# Shaping a minibinder for Trypanosoma riboflavin kinase

Target, riboflavin kinase from Trypanosoma: MRQTGSFQPFFLRGKVVHGKGRGGSQLGFPTANIGLDKDVMECLQPYKNLVVYGWGTVSQVPGKERESFGPYPFAASIGFNMQFDEKTLTVEPYFLHEFGWDFYGAVVKIIVLGEIRSMGSFHSLQALVDTIKSDVQFTRDMLQKPQLQEFSRHSLFESPSSTIPYFEDLPDE

Starting binder, 64 residues: MNKLIKAFRSLAYKPPFEALRTFDNLMGDPDFKKEYDELSDADRKEVNRYIKKFKDARKEIYSQ

Predicted structure:
């Protein structure tokens, strides 16, 4: 019997851009999103409202001589910004690596391997922090599995490409 | 209301990793010291609790 609803892994490449919240909040809090276009956003629709995990790299960092950093574990939310058009899907990755610097304008490449949970609302600081810790632990635990650890060496992290942003389904399983 | 306490209180209603990124941005905001120094004692204690919680979470994220 074949299972339905299994997660379809994918590769996403894009430039790191400022999130739209910067221009619309009283304090202008910038976020770091992967820049998308309409075609890539359409490919991402099946993943909306999910928190996901996988492996990712950062390359072409302005001001850095090193070409590429990673791969590192990451978690990301894939969702709509309530302050903007509901058709404006965003991907906000959080790498489980402390860079010590921002990387706006850099190229991010991620291989998304699975779902952690659906996005949710939190109404206390403790619940929020507990969820962050749980998501991080889940991501690290999953990525230590041999079949998922192999993706950290995937050739797509090193492949050259002039197409950006870019989305590609990966082979299931 | 002081802008800093308002910003910190809003963190609890953001998606978790957006909240963590926003926290990092607040800590690096050039106006942080000015706004922090203007807080009442009660509000400063509240902001300090947020700072401790998020710093502890960040430390746990990168301790691996």
């Amino acid at each position: 019997m074949r299972q339905t609803g299994s997660f379809q892994p994918f590769f996403l490449r894009g430039k790191v851009v400022h999130g739209k919240g910067r221009g619309g909040s009283q304090l202008g809090f910038p976020t770091a999103n992967i820049g998308l276009d309409k075609d890539v956003m359409e490919c991402l629709q099946p993943y909306k409202n999910l928190v996901v995990y996988g492996w990712g790299t950062v390359s072409q960092v302005p001001g850095k001589e090193r070409e590429s950093f990673g791969p590192y574990p990451f978690a990301a939310s894939i969702g709509f910004n309530m302050q903007f058009d509901e058709k404006t899907l965003t991907v906000e990755p959080y790498f489980l690596h402390e860079f010590g610097w921002d990387f706006y304008g850099a190229v991010v490449k991620i291989i998304v391997l699975g779902e952690i949970r659906s996005m949710g609302s939190f109404h206390s600081l403790q619940a929020l922090v507990d969820t962050i810790k749980s998501d991080v632990q889940f991501t690290r635990d999953m990525l230590q599995k041999p079949q998922l650890q192999e993706f950290s060496r995937h050739s797509l992290f090193e492949s050259p490409s002039s197409t950006i942003p870019y989305f590609e389904d990966l082979p299931d399983e | 209301m002081n802008k800093l306490i308002k910003a910190f209180r809003s963190l609890a209603y953001k998606p978790p990793f957006e909240a963590l990124r926003t926290f990092d941005n607040l800590m690096g905001d050039p106006d942080f010291k000015k706004e922090y120094d203007e807080l009442s004692d009660a509000d400063r204690k509240e902001v300090n609790r947020y700072i401790k919680k998020f710093k502890d979470a960040r430390k746990e994220i990168y301790s691996q």

The site on the target comprises a helix running through Leu125, Leu128, Ile132 and Val136, neighbouring strands bearing Ala75 and Tyr94, and loops around Phe29, Glu98 and Phe122. The binder meets it mainly with its second and fourth helices.

All structures and effects on binding here come from computational prediction, not measurement. Each trial is compared with the template, the best design up to that point.

## The edges and middle of the binding face

What does K3F/A12Y do? The binder's Lys3 rests on the target's Leu27, while Ala12 grazes the target's stretch from Phe122 to Leu128.

Result: The pair is expected to reduce affinity, and no reliable binding arrangement emerges. Tyrosine may be too bulky at position 12, though Phe3 could also be responsible.

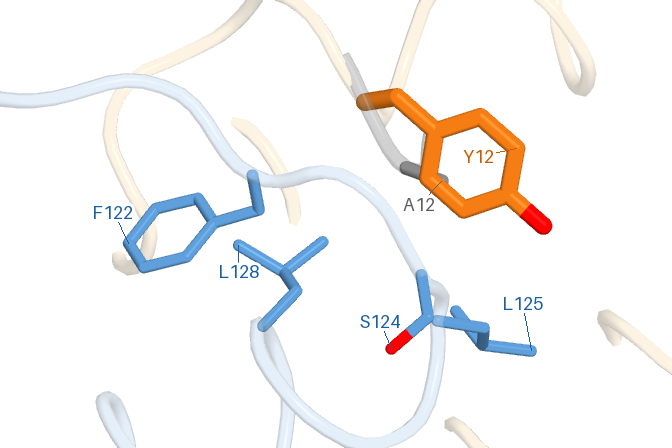
A12Y beside the target's Phe122, Leu125 and Leu128, with the old side chain gray, the new one orange and target residues blue. In every panel, a dashed line is a polar contact in that particular model; some don't hold up in repeat predictions, and the text doesn't count them.

How does K14P/I61N fare? The binder's Lys14 brushes the target's Phe122 and Leu128. Ile61 packs against the target's Leu96 and Val136, and its backbone hydrogen-bonds to Arg140.

Result: Predicted affinity falls sharply, and the binder's placement becomes uncertain. Asparagine is a polar group in a greasy spot and proline constrains the loop, so either could contribute.

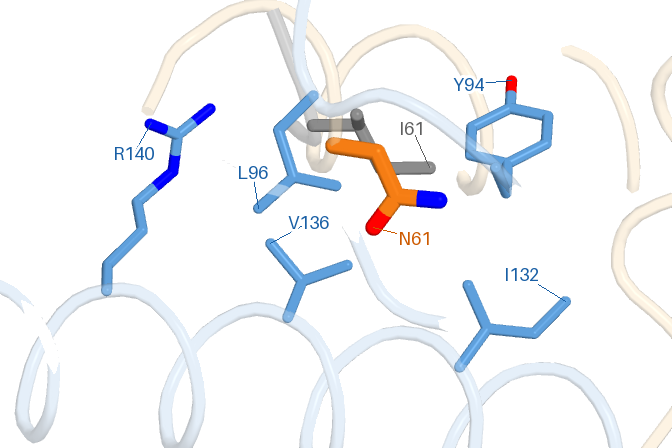
I61N, overlaid on the earlier design's pose, near the target's Leu96, Val136 and Arg140.

What follows from L20V, which shortens a binder leucine lying against the target's Tyr94 and Ile132?

Result: Affinity is expected to stay about the same. Valine reaches both partners, so a smaller aliphatic side chain seems sufficient. The template keeps leucine.

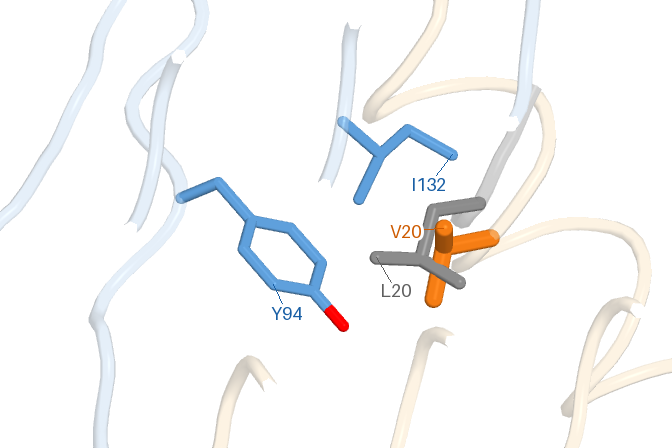
L20V with the target's Tyr94 and Ile132.

What about Y13D/A19L? The binder's Tyr13 leans on the target's His123, and Ala19 only just reaches the target's Leu128.

Result: These substitutions are expected to reduce affinity, leaving no trustworthy model of the complex. Lost aromatic packing or crowding by leucine are both possible causes.

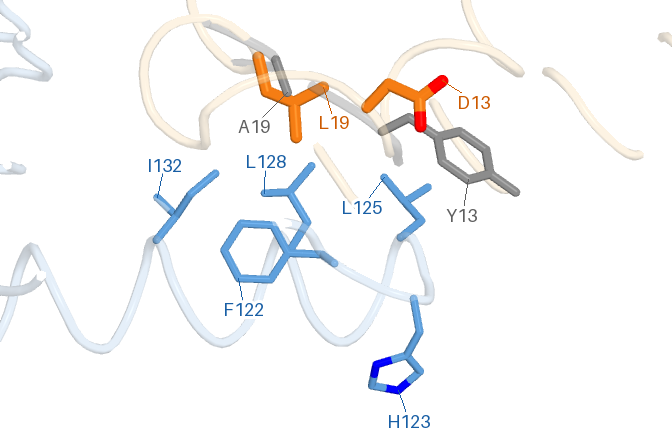
A19L and Y13D near the target's Phe122, His123 and Leu128.

## Along the target's helix and strands

How does A12L/A57V compare? The binder's Ala12 skims the target's Leu125 and Leu128, and Ala57 skims its Val129 and Lys133.

Result: The pair is expected to enhance affinity and becomes the template. Leu12 packs on both target leucines, and Val57 on Val129, Ile132 and Lys133. The binder's Phe17 also gains the target's Val51 and Ile132. Both substitutions probably fill hydrophobic gaps, though their shares cannot be separated.

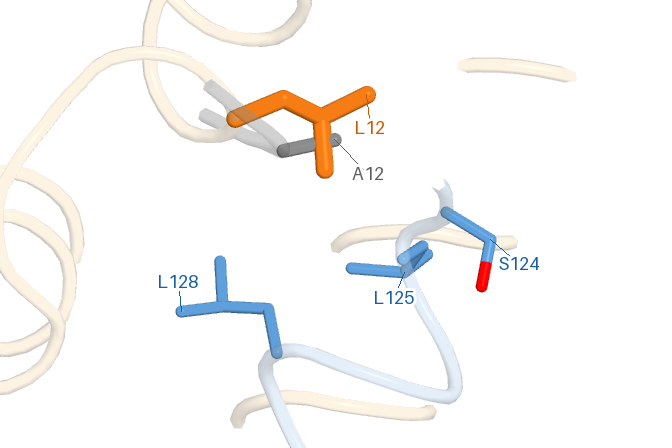
A12L beside the target's Ser124, Leu125 and Leu128.

What does L12F do to the binder leucine now seated on the target's Leu125 and Leu128?

Result: Lower affinity is predicted. Phenylalanine touches the target's Ser124 and Leu125 but loses Leu128, suggesting that a flat ring fits this spot less well than leucine.

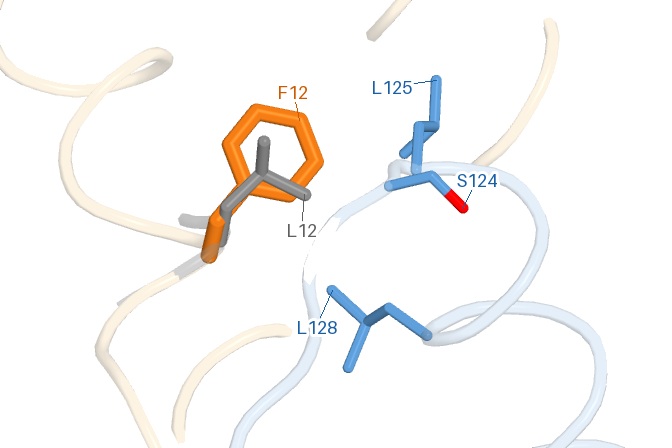
L12F beside the target's Ser124, Leu125 and Leu128.

What happens with F17H? The binder's Phe17 sits among the target's Val51, Ala75, Tyr94, Ile132, Asp135 and Val136.

Result: This substitution is expected to reduce affinity greatly. Histidine hydrogen-bonds to the backbone of the target's Ser77 but gives up Ile132, Asp135 and Val136. The binder's Arg21 and Asp24 also lose the target's Tyr94. A polar bond apparently cannot replace hydrophobic packing across this pocket.

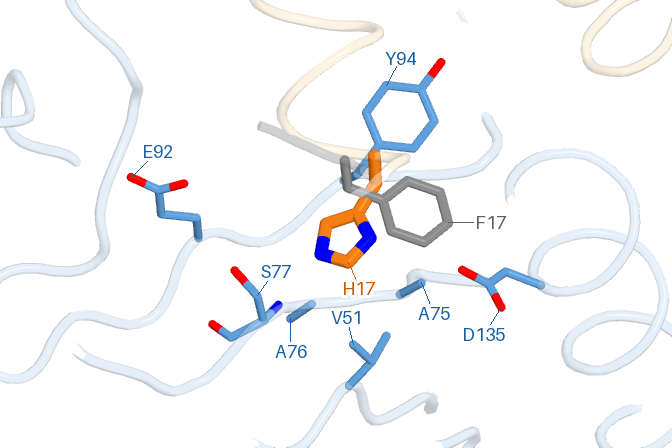
F17H among the target's Val51, Ala75, Ser77, Tyr94 and Asp135.

## The binder's tail and second helix

What comes of D31N/Q64Y? The binder's Asp31 and Gln64 lie at the rim, in glancing contact with the target's Gln26 and Arg140 respectively.

Result: Predicted affinity hardly moves, and the template stands. Both new residues pack against those partners, and Tyr64 hydrogen-bonds to the target's Gln144. Such exposed contacts probably add little.

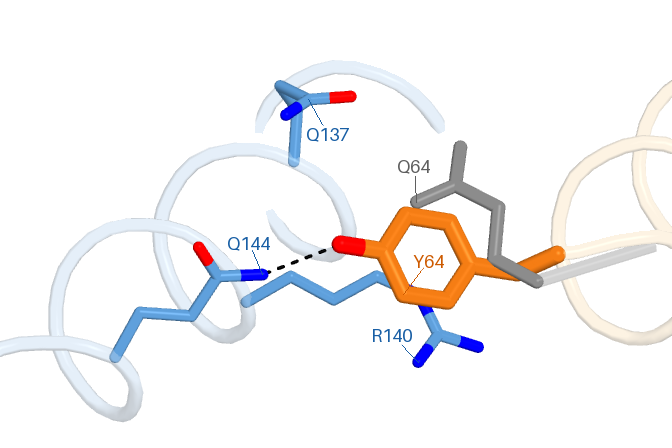
Q64Y near the target's Arg140 and Gln144.

How does E60D/Y62F turn out? The binder's Glu60 forms a salt bridge with the target's Lys133. Tyr62 hydrogen-bonds to the target's Tyr94 and lies on Leu96, His97 and Glu98.

Result: The pair is expected to enhance affinity and is carried forward. Phe62 packs against all four of those residues without the hydrogen bond, while Asp60 only grazes Lys133 and Arg140. The binder's Lys53 and Phe54 gain the target's Val129. Closer nonpolar packing may outweigh the lost polar bonds, but neither substitution is tested alone.

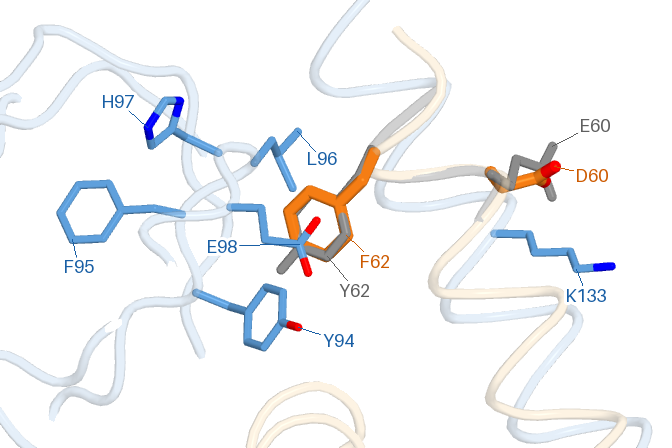
Y62F and E60D with the target's Tyr94, Leu96, His97, Glu98 and Lys133.

What is the effect of L12A/L20F? The binder's Leu12 covers the target's Ser124, Leu125 and Leu128, while Leu20 touches its Tyr94 and Ile132.

Result: A large drop in affinity is predicted. Ala12 retains only Ser124 and Phe20 only Tyr94, and the binder's Phe17 also loses Ile132. A gap at one position and excess bulk at the other may together loosen the grip on the target's helix.

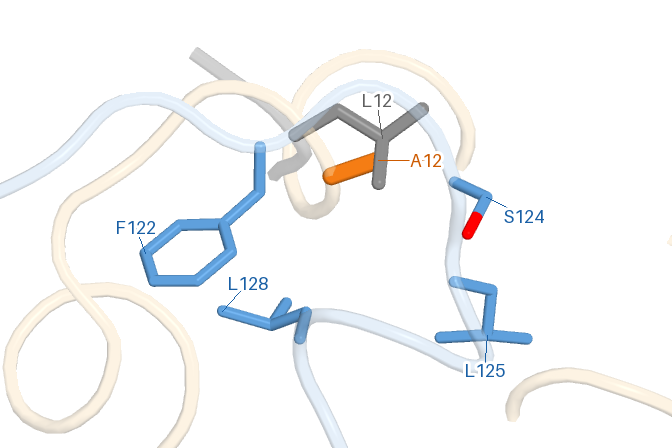
L12A near the target's Ser124, Leu125 and Leu128.

Where does E18K/N25F lead? The binder's Glu18 touches the target's Thr31 and sits near the like-charged Glu92. Asn25 rests on the target's Phe29 and hydrogen-bonds to the Pro30 backbone.

Result: The expected affinity is essentially unchanged, so neither is kept. Lys18 makes a salt bridge with Glu92 and a hydrogen bond to the target's Thr90, while Phe25 packs on Pro30. Gains and losses may cancel, or both may be small.

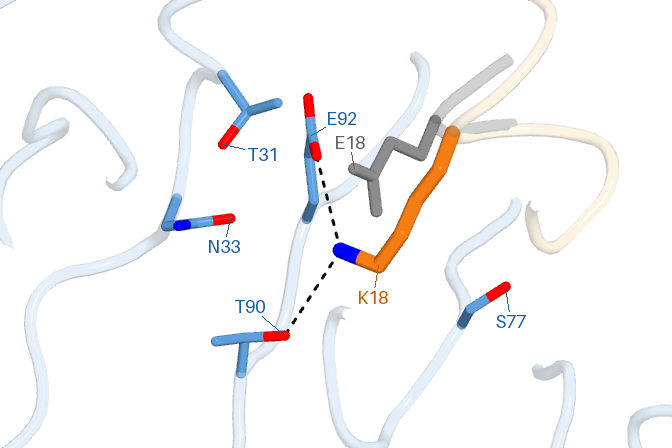
E18K near the target's Thr31, Thr90 and Glu92.

What does P16A do at the start of the binder's second helix, where proline contacts the target's Phe122, Leu128 and Ile132?

Result: Alanine is expected to enhance affinity and joins the template. It keeps Phe122 and Ile132, while the binder's Ala19 and Phe54 now pack on Leu128 and Asp60 forms a salt bridge with the target's Lys133. Removing the ring may let the binder settle against the target's helix, although some packing on the target's Phe29 is lost.

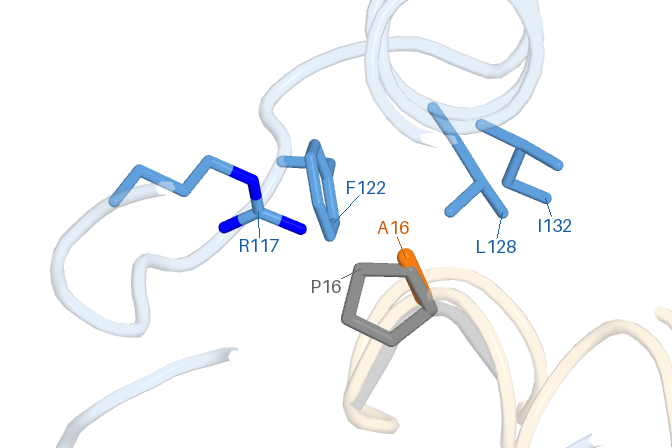
P16A among the target's Phe122, Leu128 and Ile132.

## The target's loops and the binder's fourth helix

How does N25D fare, putting a charge where the binder's asparagine meets the target's Phe29 and the Pro30 backbone?

Result: The change is expected to reduce affinity. Aspartate loses both contacts and merely brushes the target's Lys20, Arg22 and Gly23. It cannot donate a hydrogen bond and, unlike the phenylalanine tried earlier, offers no packing in exchange, which may explain the loss.

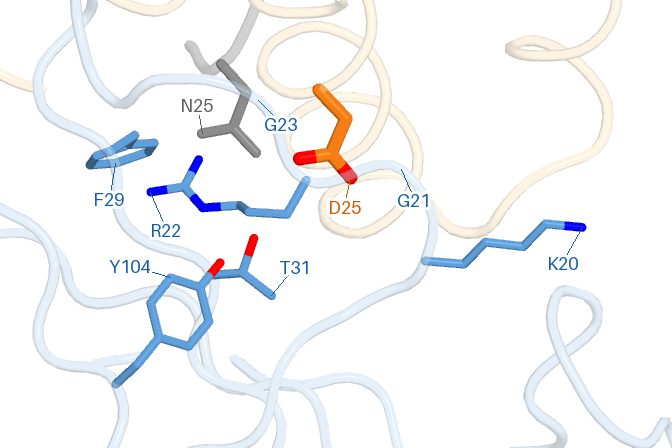
N25D near the target's Lys20, Arg22, Gly23 and Phe29.

What about K14M, at a binder loop position that scarcely reaches the target's Gln83 and Phe122?

Result: No real shift in affinity is predicted. Methionine is just as peripheral, suggesting that the charge matters little. Lysine stays.

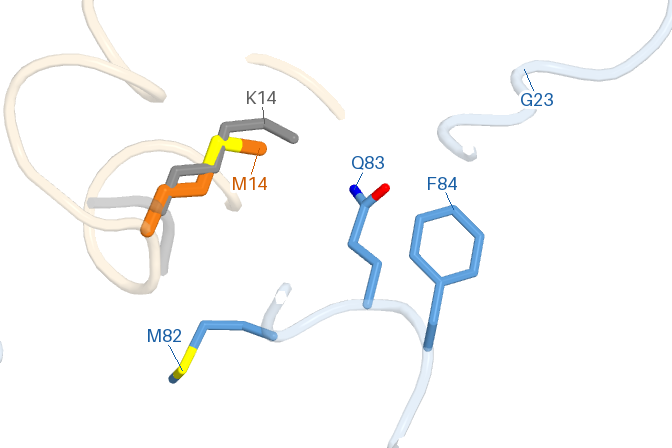
K14M near the target's Met82, Gln83 and Phe84.

What follows from N25F/F54L? The binder's Asn25 engages the target's Phe29 and Pro30, and Phe54 spans its Leu125 and Leu128.

Result: Computed affinity remains level, and the template is unchanged. Phe25 spreads over the target's Gly28, Phe29 and Pro30, while Leu54 holds only Leu125. Loop packing may make up for the lost hydrogen bond and helix contact.

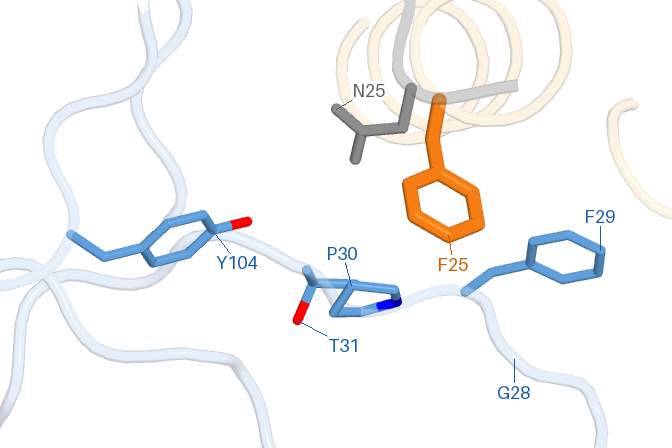
N25F against the target's Gly28, Phe29 and Pro30.

What does R49E do, reversing the charge of a binder residue that just skirts the target's Leu125?

Result: It is expected to leave affinity much as it is, and is not kept. Glutamate packs on Leu125, an uncharged neighbour that presumably has little preference between the two charges.

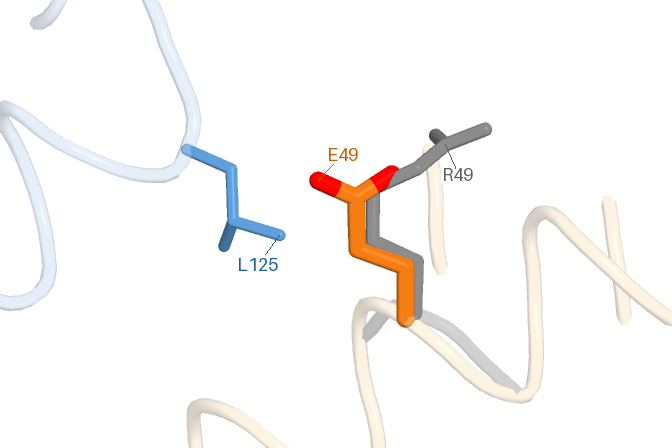
R49E beside the target's Leu125.

How does K14V compare, given the binder lysine's faint contact with the target's Gln83 and Phe122?

Result: Predicted affinity is similar, so lysine remains. Valine packs against the target's Arg22 and Gln83, but these outlying contacts seem to count for little.

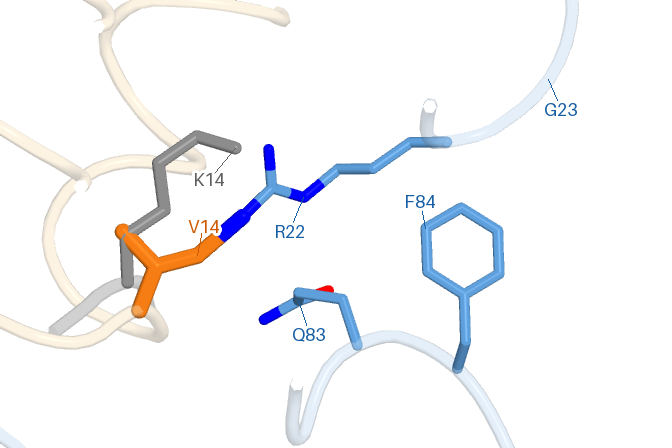
K14V near the target's Arg22 and Gln83.

What happens with K53S/F62R? The binder's Lys53 lies along the target's Leu125 and hydrogen-bonds to Gln126. Phe62 covers the target's Tyr94, Leu96, His97 and Glu98.

Result: The pair is expected to reduce affinity substantially. Ser53 keeps Leu125 but loses the hydrogen bond, and Arg62 barely reaches Glu98 despite their opposite charges. Losing the aromatic packing is a likely cause, though serine may share the blame.

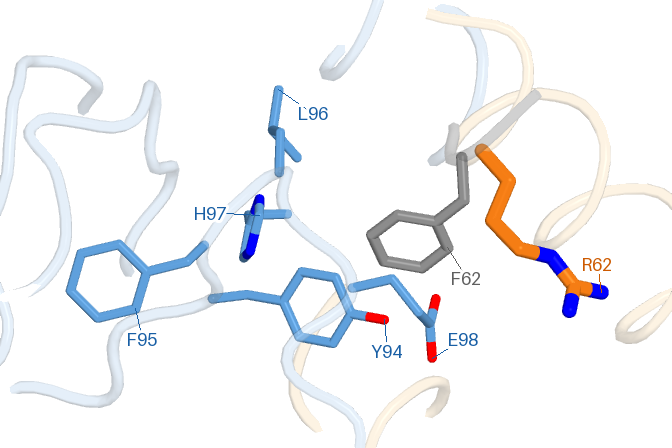
F62R near the target's Tyr94, Leu96, His97 and Glu98.

## What the target asks of a binder

The best design carries A12L/P16A/A57V/E60D/Y62F. Its interface is modelled with confidence, and its predicted affinity is far above that of the start.

Final binder: MNKLIKAFRSLLYKPAFEALRTFDNLMGDPDFKKEYDELSDADRKEVNRYIKKFKDVRKDIFSQ

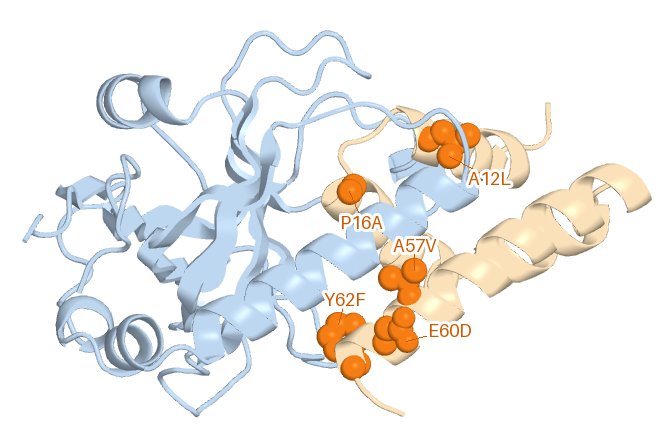
The final complex, with the target pale blue, the binder pale orange and side chains that differ from the start as orange spheres.

The predictions favor a hydrophobic face with closely fitted side chains. The binder's Phe17 fills the pocket between the target's strands and helix, with leucine or valine nearby at position 20. Along the target's helix, the best design uses Leu12, a small Ala16 and Val57. Ile61 and Phe62 cover the patch around the target's Leu96, although the evidence for these two and Val57 comes from paired substitutions.

At the rim, binder positions 14 and 49 tolerate variety, and extra polar bonds at 18 or 64 bring no evident gain in the pairs tried. Position 25 appears to suit an uncharged residue that touches the target's Phe29 loop. The predictions argue against an aromatic ring at 12, histidine at 17 and aspartate at 25. Less certainly, they also disfavor extra bulk at 19 or 20, asparagine at 61 and arginine at 62.